User: The target is a SKP1 component POZ domain-containing protein from Bacteroidales.

Target sequence: MDNKRIIEMAVSDAMTEKPIEFEVGEKTFTVNPPTLGKMQVLSKYYLALEIDDKELGKHPQVESMRVCEAKTDIVCSLMAASTLDSREDLLNDDKIAELADFFKWNCKPSDFSLMLLALLTQVRYENFISSIRLAAILRQNKPK

Starting minibinder: GKMPTPEDLLQIFKDMKKEVKEIIKELEKEGDPDDKPLIKFLKKLDKLIDKYIKYAEKNPVDIIQYYESILQFIYQGEQLL

Co-folded model of the target and the binder:
């Protein structure tokens, strides 16, 4: 299984099973369960964060904060895309960038750190579980 | 702004707990002795998640620390693969 596809599945599983609502400024936003197209867009931004997997595992809050500081625009773009649902919006780079800029100037760093850490934990957990299941399947298919 | 509710963030732990219990059952059903260290680790992870569900219900302000601890624990488990 190709690594990009594994990450796309993990991001989809991590984002939402239920709609999540939050407020920034006077605006309300909703994160809905993703379509396949939304998963591809979200995975693009996730991969662009260039998470240091070893550092994340050892010092999650340090790596999370480093990413929030070093990749602020990408973190905000990930948040912006997560609140959009239509093909038109998700393919509109200018709309995503404009909404990301709104989040950048209206959200607290602590809000981002918690949300990013929760997402990173879910993605890593799903990859771990998937790896265990894959290993078990491969053993079942081997001759004894 | 307003964060997702503590209930939303707590639900993630409950979903994780459900899945880890399922994989423990699957591995125990197969009975492969090479899985014993992994099963032991997964049972510890189940207990850790269960503890943090209870802690988050009492002290939701600390939930970032619970996410950090779970992530660090998963990192240890990855070394068994």
């Amino acid at each position: 299984m190709d690594n990009k596809r594994i990450i796309e599945m993990a991001v989809s599983d991590a984002m939402t099973e239920k709609p999540i609502e939050f407020e920034v400024g006077e605006k309300t936003f909703t994160v809905n369960p993703p379509t396949l197209g939304k998963m591809q867009v979200l995975s693009k931004y996730y991969l662009a964060l260039e998470i240091d997997d070893k550092e994340l595992g050892k010092h999650p809050q340090v790596e999370s904060m480093r990413v929030c500081e070093a990749k602020t625009d990408i973190v905000c773009s990930l948040m912006a895309a997560s609140t959009l649902d239509s093909r038109e919006d998700l393919l509109n780079d200018d709309k995503i960038a404009e909404l990301a800029d709104f989040f950048k100037w209206n959200c607290k760093p602590s809000d981002f750190s918690l949300m990013l850490l929760a997402l990173l934990t879910q993605v890593r957990y799903e990859n771990f579980i998937s790896s265990i299941r894959l290993a078990a399947i491969l053993r079942q298919n081997k001759p004894k | 702004g307003k964060m997702p509710t503590p209930e939303d963030l707590l639900q993630i732990f409950k979903d994780m707990k459900k899945e880890v219990k399922e994989i423990i059952k699957e591995l125990e059903k197969e009975g492969d002795p090479d899985d014993k260290p992994l099963i032991k680790f997964l049972k510890k992870l189940d207990k850790l998640i269960d503890k943090y569900i209870k802690y988050a219900e009492k002290n939701p302000v600390d939930i970032i620390q619970y996410y950090e601890s779970i992530l660090q624990f998963i990192y240890q488990g990855e070394q068994l693969l």

All structures and binding outcomes here are computed predictions, not measurements.

Binder Leu45 lightly brushes target Tyr125 and Phe128. Is the L45R variant predicted to bind better, worse or the same as the starting design?

Reply: Far worse, with no reliable placement on the target. A charged arginine probably fits poorly beside these aromatic rings.

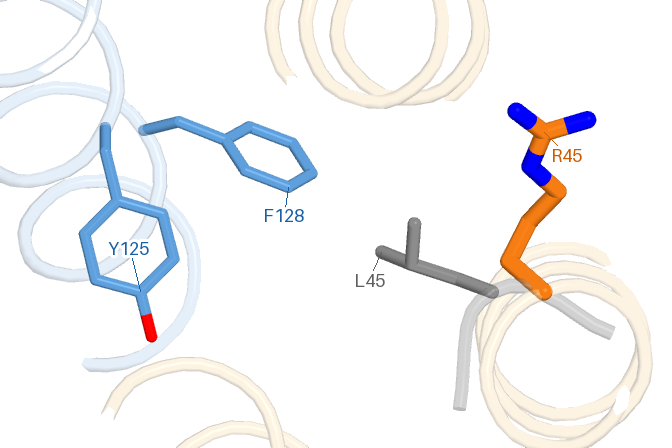
L45R near target Tyr125 and Phe128, with the old side chain gray, the new one orange and target residues blue. In every panel, a dashed line is a polar contact in that particular model; a bond that most other predictions lack is treated as absent in the text.

User: Binder Glu68 touches target Pro60 and hydrogen-bonds to Gln61's side chain and backbone. Is E68K a predicted improvement over the running best?

Reply: No, a large step backward. Lysine still meets Pro60 but loses the Gln61 bonds, likely because its side chain cannot accept hydrogen bonds.

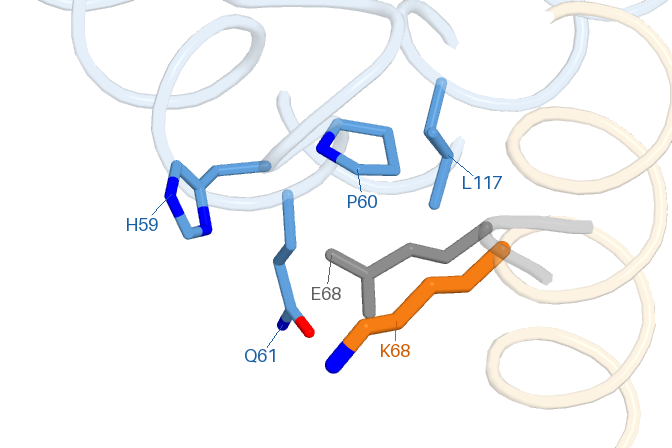
E68K with target Pro60 and Gln61.

User: Binder Gln72 hydrogen-bonds to target Lys58's backbone and rests against Pro60. Does Q72Y still hold on as well in the model?

Reply: No, far less well. Tyrosine only grazes target Gly57, Lys58 and Pro60. Losing the backbone bond, along with binder Glu68's bond to target Gln61's backbone, probably loosens this region.

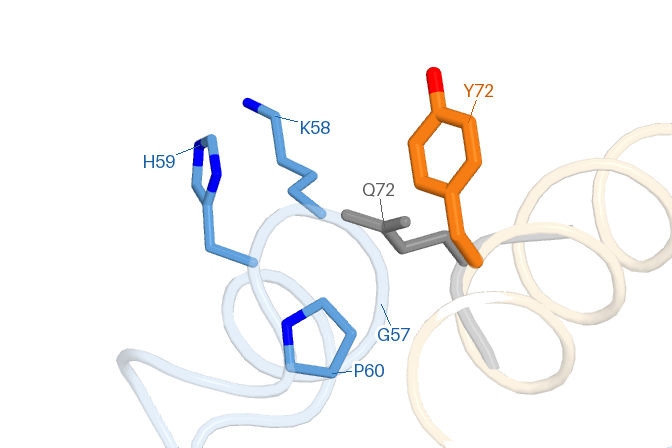
Q72Y with target Gly57, Lys58 and Pro60.

User: Binder Leu42 sits against target Phe128 and Ile132. Does L42Y weaken or strengthen the predicted grip?

Reply: It weakens it greatly, and the binder's position becomes uncertain. Tyrosine may be too bulky or polar for this hydrophobic patch.

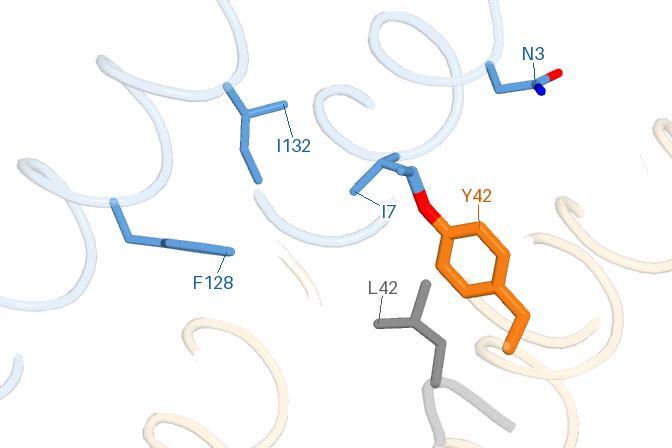
L42Y with target Phe128 and Ile132.

User: Binder Ile24, in helix 1, has no lasting target contact. Is I24L predicted to be better, worse or the same?

Reply: About the same. Leucine makes no stable contact either, and is probably an equivalent hydrophobic filler. Ile24 stays.

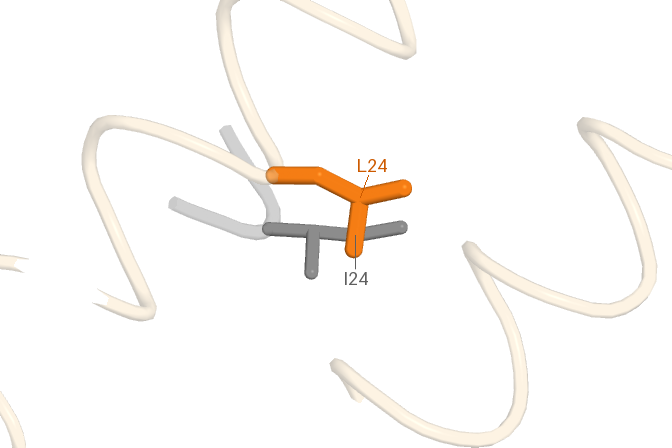
I24L, with no target residue close enough to draw.

User: Binder Gln11 also lacks a consistent target partner. Is Q11R an expected improvement?

Reply: No, a big step backward. Arginine reaches target Lys18, while binder Glu19 loses its salt bridge to target Arg133. Repulsion from Lys18 may shift the binder.

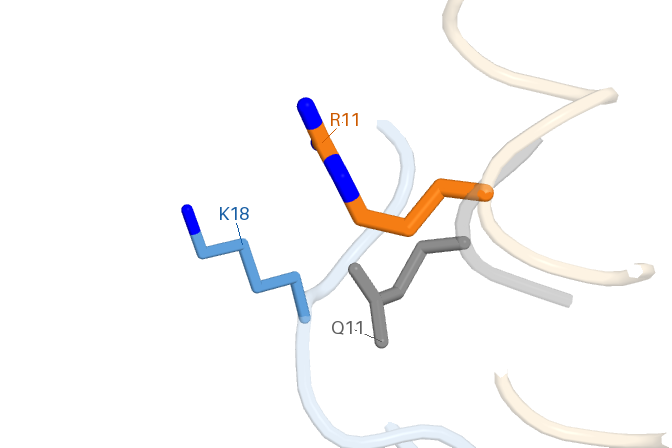
Q11R with target Lys18.

User: Binder Asp32, in a loop, forms a salt bridge with target Arg139. Is D32N predicted to hold on as well?

Reply: Yes, about as well. Asparagine only skims Arg139, but binder Asp35 also pairs with that arginine and may suffice. The running best is unchanged.

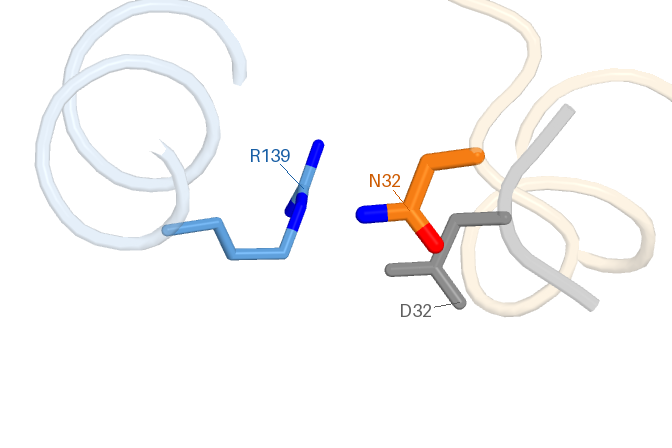
D32N with target Arg139.

User: Binder Ile74 nestles against target Tyr125 and Phe128. Does I74F weaken or strengthen the modelled grip?

Reply: It weakens it sharply, leaving no dependable bound arrangement. There is probably no room for another ring here.

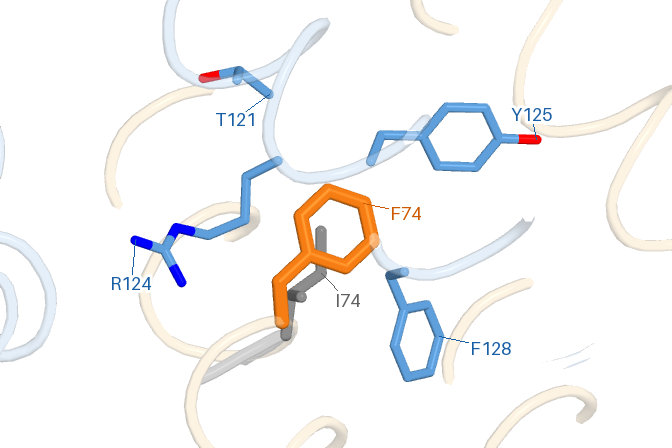
I74F with target Tyr125 and Phe128.

User: Back to binder Glu68, which bonds to target Gln61. Is E68H predicted to bind better, worse or the same?

Reply: Far worse, and the model cannot place the binder with confidence. Like lysine, histidine apparently cannot reproduce the carboxylate's hydrogen bonds.

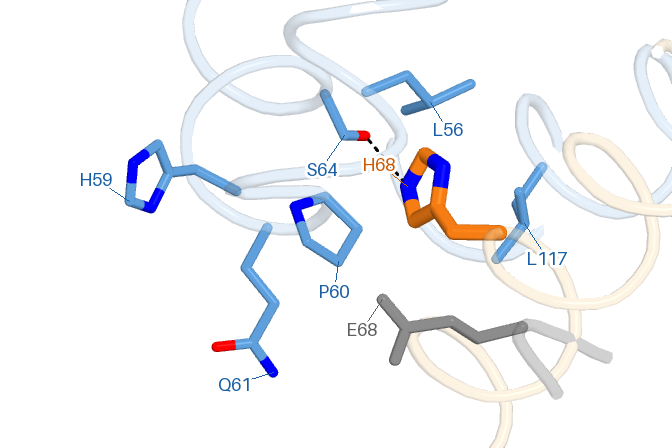
E68H with target Pro60 and Gln61.

User: Binder Leu38, in helix 2, touches target Ile132. Is L38I a predicted improvement?

Reply: Yes, an improvement. Isoleucine reaches target Phe128 as well as Ile132, although binder Leu42 gives up its Phe128 contact. Branching nearer the backbone may suit this hydrophobic surface. L38I joins the running best.

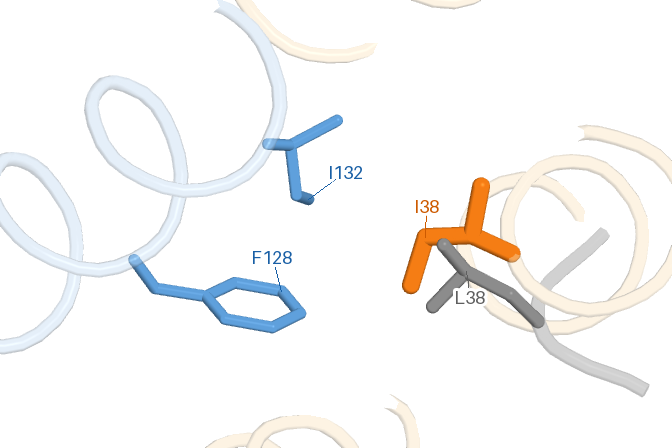
L38I with target Phe128 and Ile132.

User: Binder Glu19 lies against target Tyr125 and Ile129 and pairs with Arg133, but sits near the like-charged Glu126. Is E19H expected to hold on as well?

Reply: No, far less well. Histidine keeps Tyr125 and hydrogen-bonds to Glu126, but loses Ile129 and Arg133. The salt bridge seems to matter more than relieving the repulsion.

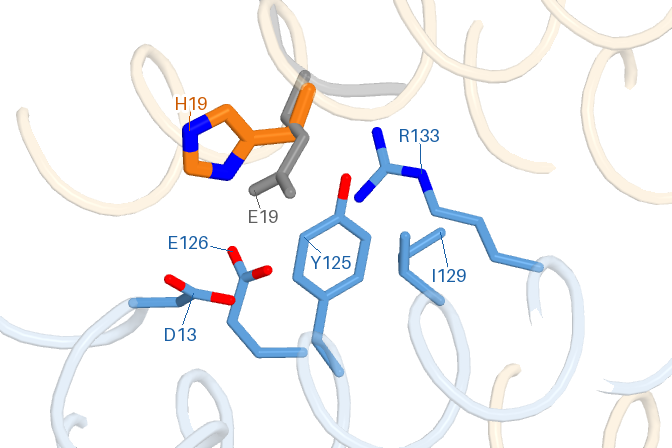
E19H with target Tyr125, Glu126, Ile129 and Arg133.

User: Binder Tyr67 covers target Leu117, Ala118 and Thr121. Does Y67H weaken or strengthen the predicted grip?

Reply: It weakens it greatly. Histidine gains a hydrogen bond to Thr121 but no longer reaches Leu117, suggesting that the larger ring's nonpolar coverage is worth more.

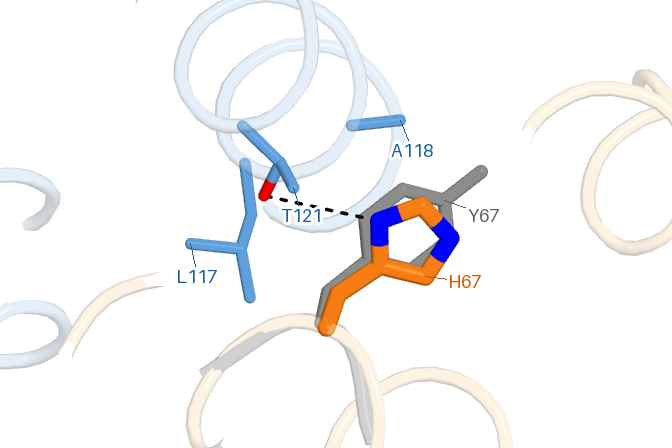
Y67H with target Leu117, Ala118 and Thr121.

User: Binder Leu71 sits among target Leu56, Pro60, Thr121 and Arg124. Is L71G better, worse or the same in the prediction?

Reply: Far worse. Glycine makes only faint contact with target Gly57, Thr121 and Arg124. It probably leaves a cavity and may destabilize the binder's helix 3.

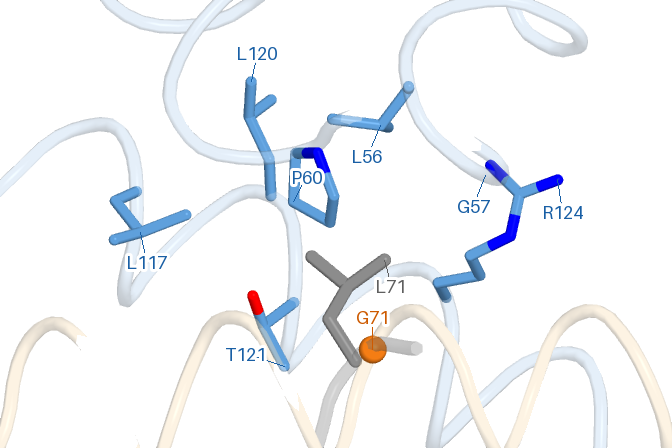
L71G with target Leu56, Pro60, Thr121 and Arg124.

User: Binder Ile64 leans on target Gln61, Leu114 and Leu117. Is I64A a predicted improvement?

Reply: Yes, an improvement. Alanine hardly reaches those residues, but further along the helix, binder Tyr75 gains hydrogen bonds to target Asp53, and binder Ile74 meets target Arg124. The smaller side chain may let helix 3 settle more favorably. This mutation is carried forward with L38I.

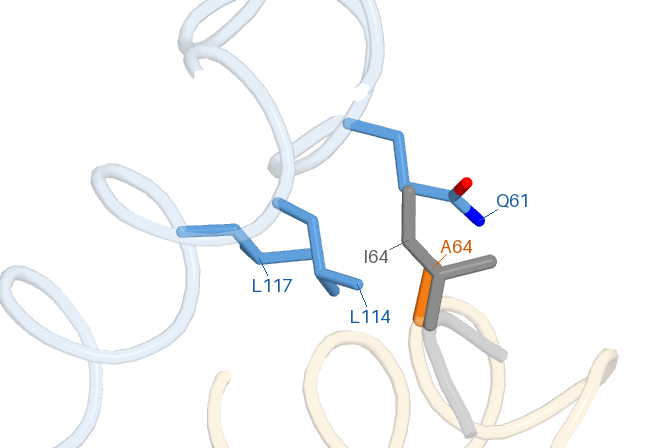
I64A with target Gln61, Leu114 and Leu117.

User: Binder Asp34 just grazes target Arg139. Does D34E still hold on as well in the model?

Reply: Yes, about as well. The longer glutamate forms a salt bridge with Arg139, perhaps adding little because binder Asp35 already supplies one. Asp34 stays.

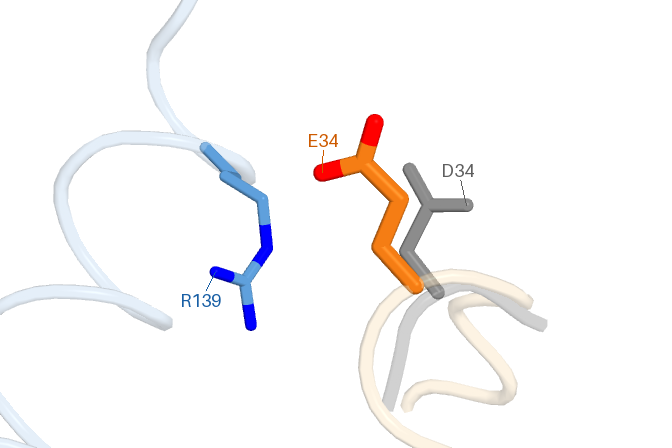
D34E with target Arg139.

User: Binder Leu71 still contacts target Leu56, Pro60, Thr121 and Arg124. Does L71F weaken or strengthen the predicted grip?

Reply: It weakens it. Phenylalanine adds contact with target Gly57 and Leu120, but binder Tyr75 loses its bonds to target Asp53. The ring may prop the helix away, so leucine appears to fit between too little bulk and too much.

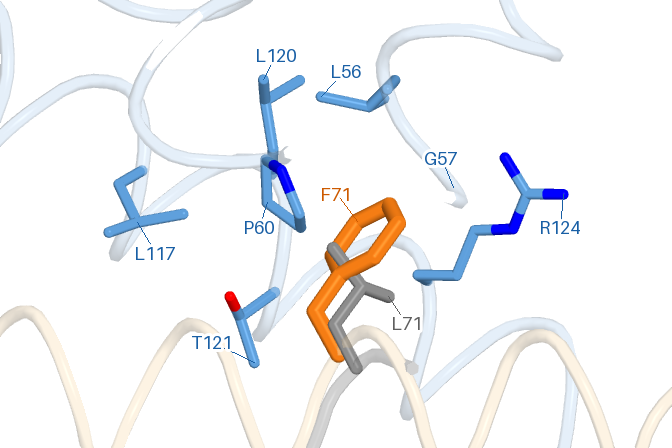
L71F with target Leu56, Gly57, Pro60 and Leu120.

User: Which design is best overall?

Reply: The variant carrying L38I and I64A, which has a confidently modelled interface and is predicted to bind better than the start.

Its sequence: GKMPTPEDLLQIFKDMKKEVKEIIKELEKEGDPDDKPIIKFLKKLDKLIDKYIKYAEKNPVDIAQYYESILQFIYQGEQLL

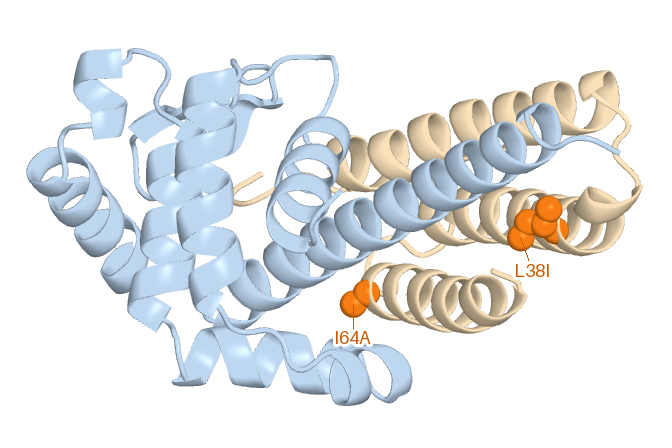
The final complex, with the target pale blue, the binder pale orange and the L38I and I64A side chains as orange spheres.

User: What does this target want from a binder?

Reply: The predictions favor closely fitted hydrophobic side chains: binder Ile38, Leu42 and Ile74 on the target patch of Tyr125, Phe128 and Ile132, binder Tyr67 over target Leu117, and binder Leu71 beside target Leu56 and Pro60. At binder position 64, small alanine is preferred to isoleucine.

They also favor specific polar partners: binder Glu68 for target Gln61, binder Gln72 for target Lys58's backbone, and binder Glu19 for target Arg133. Binder Tyr75's bonds to target Asp53 may help, though no variant isolates them. Extra salt bridges to target Arg139 seem to add little.

They argue against aromatic bulk at binder positions 42, 71, 72 and 74, positive charge at 11, 45 and 68, histidine at 19, 67 and 68, and glycine at 71.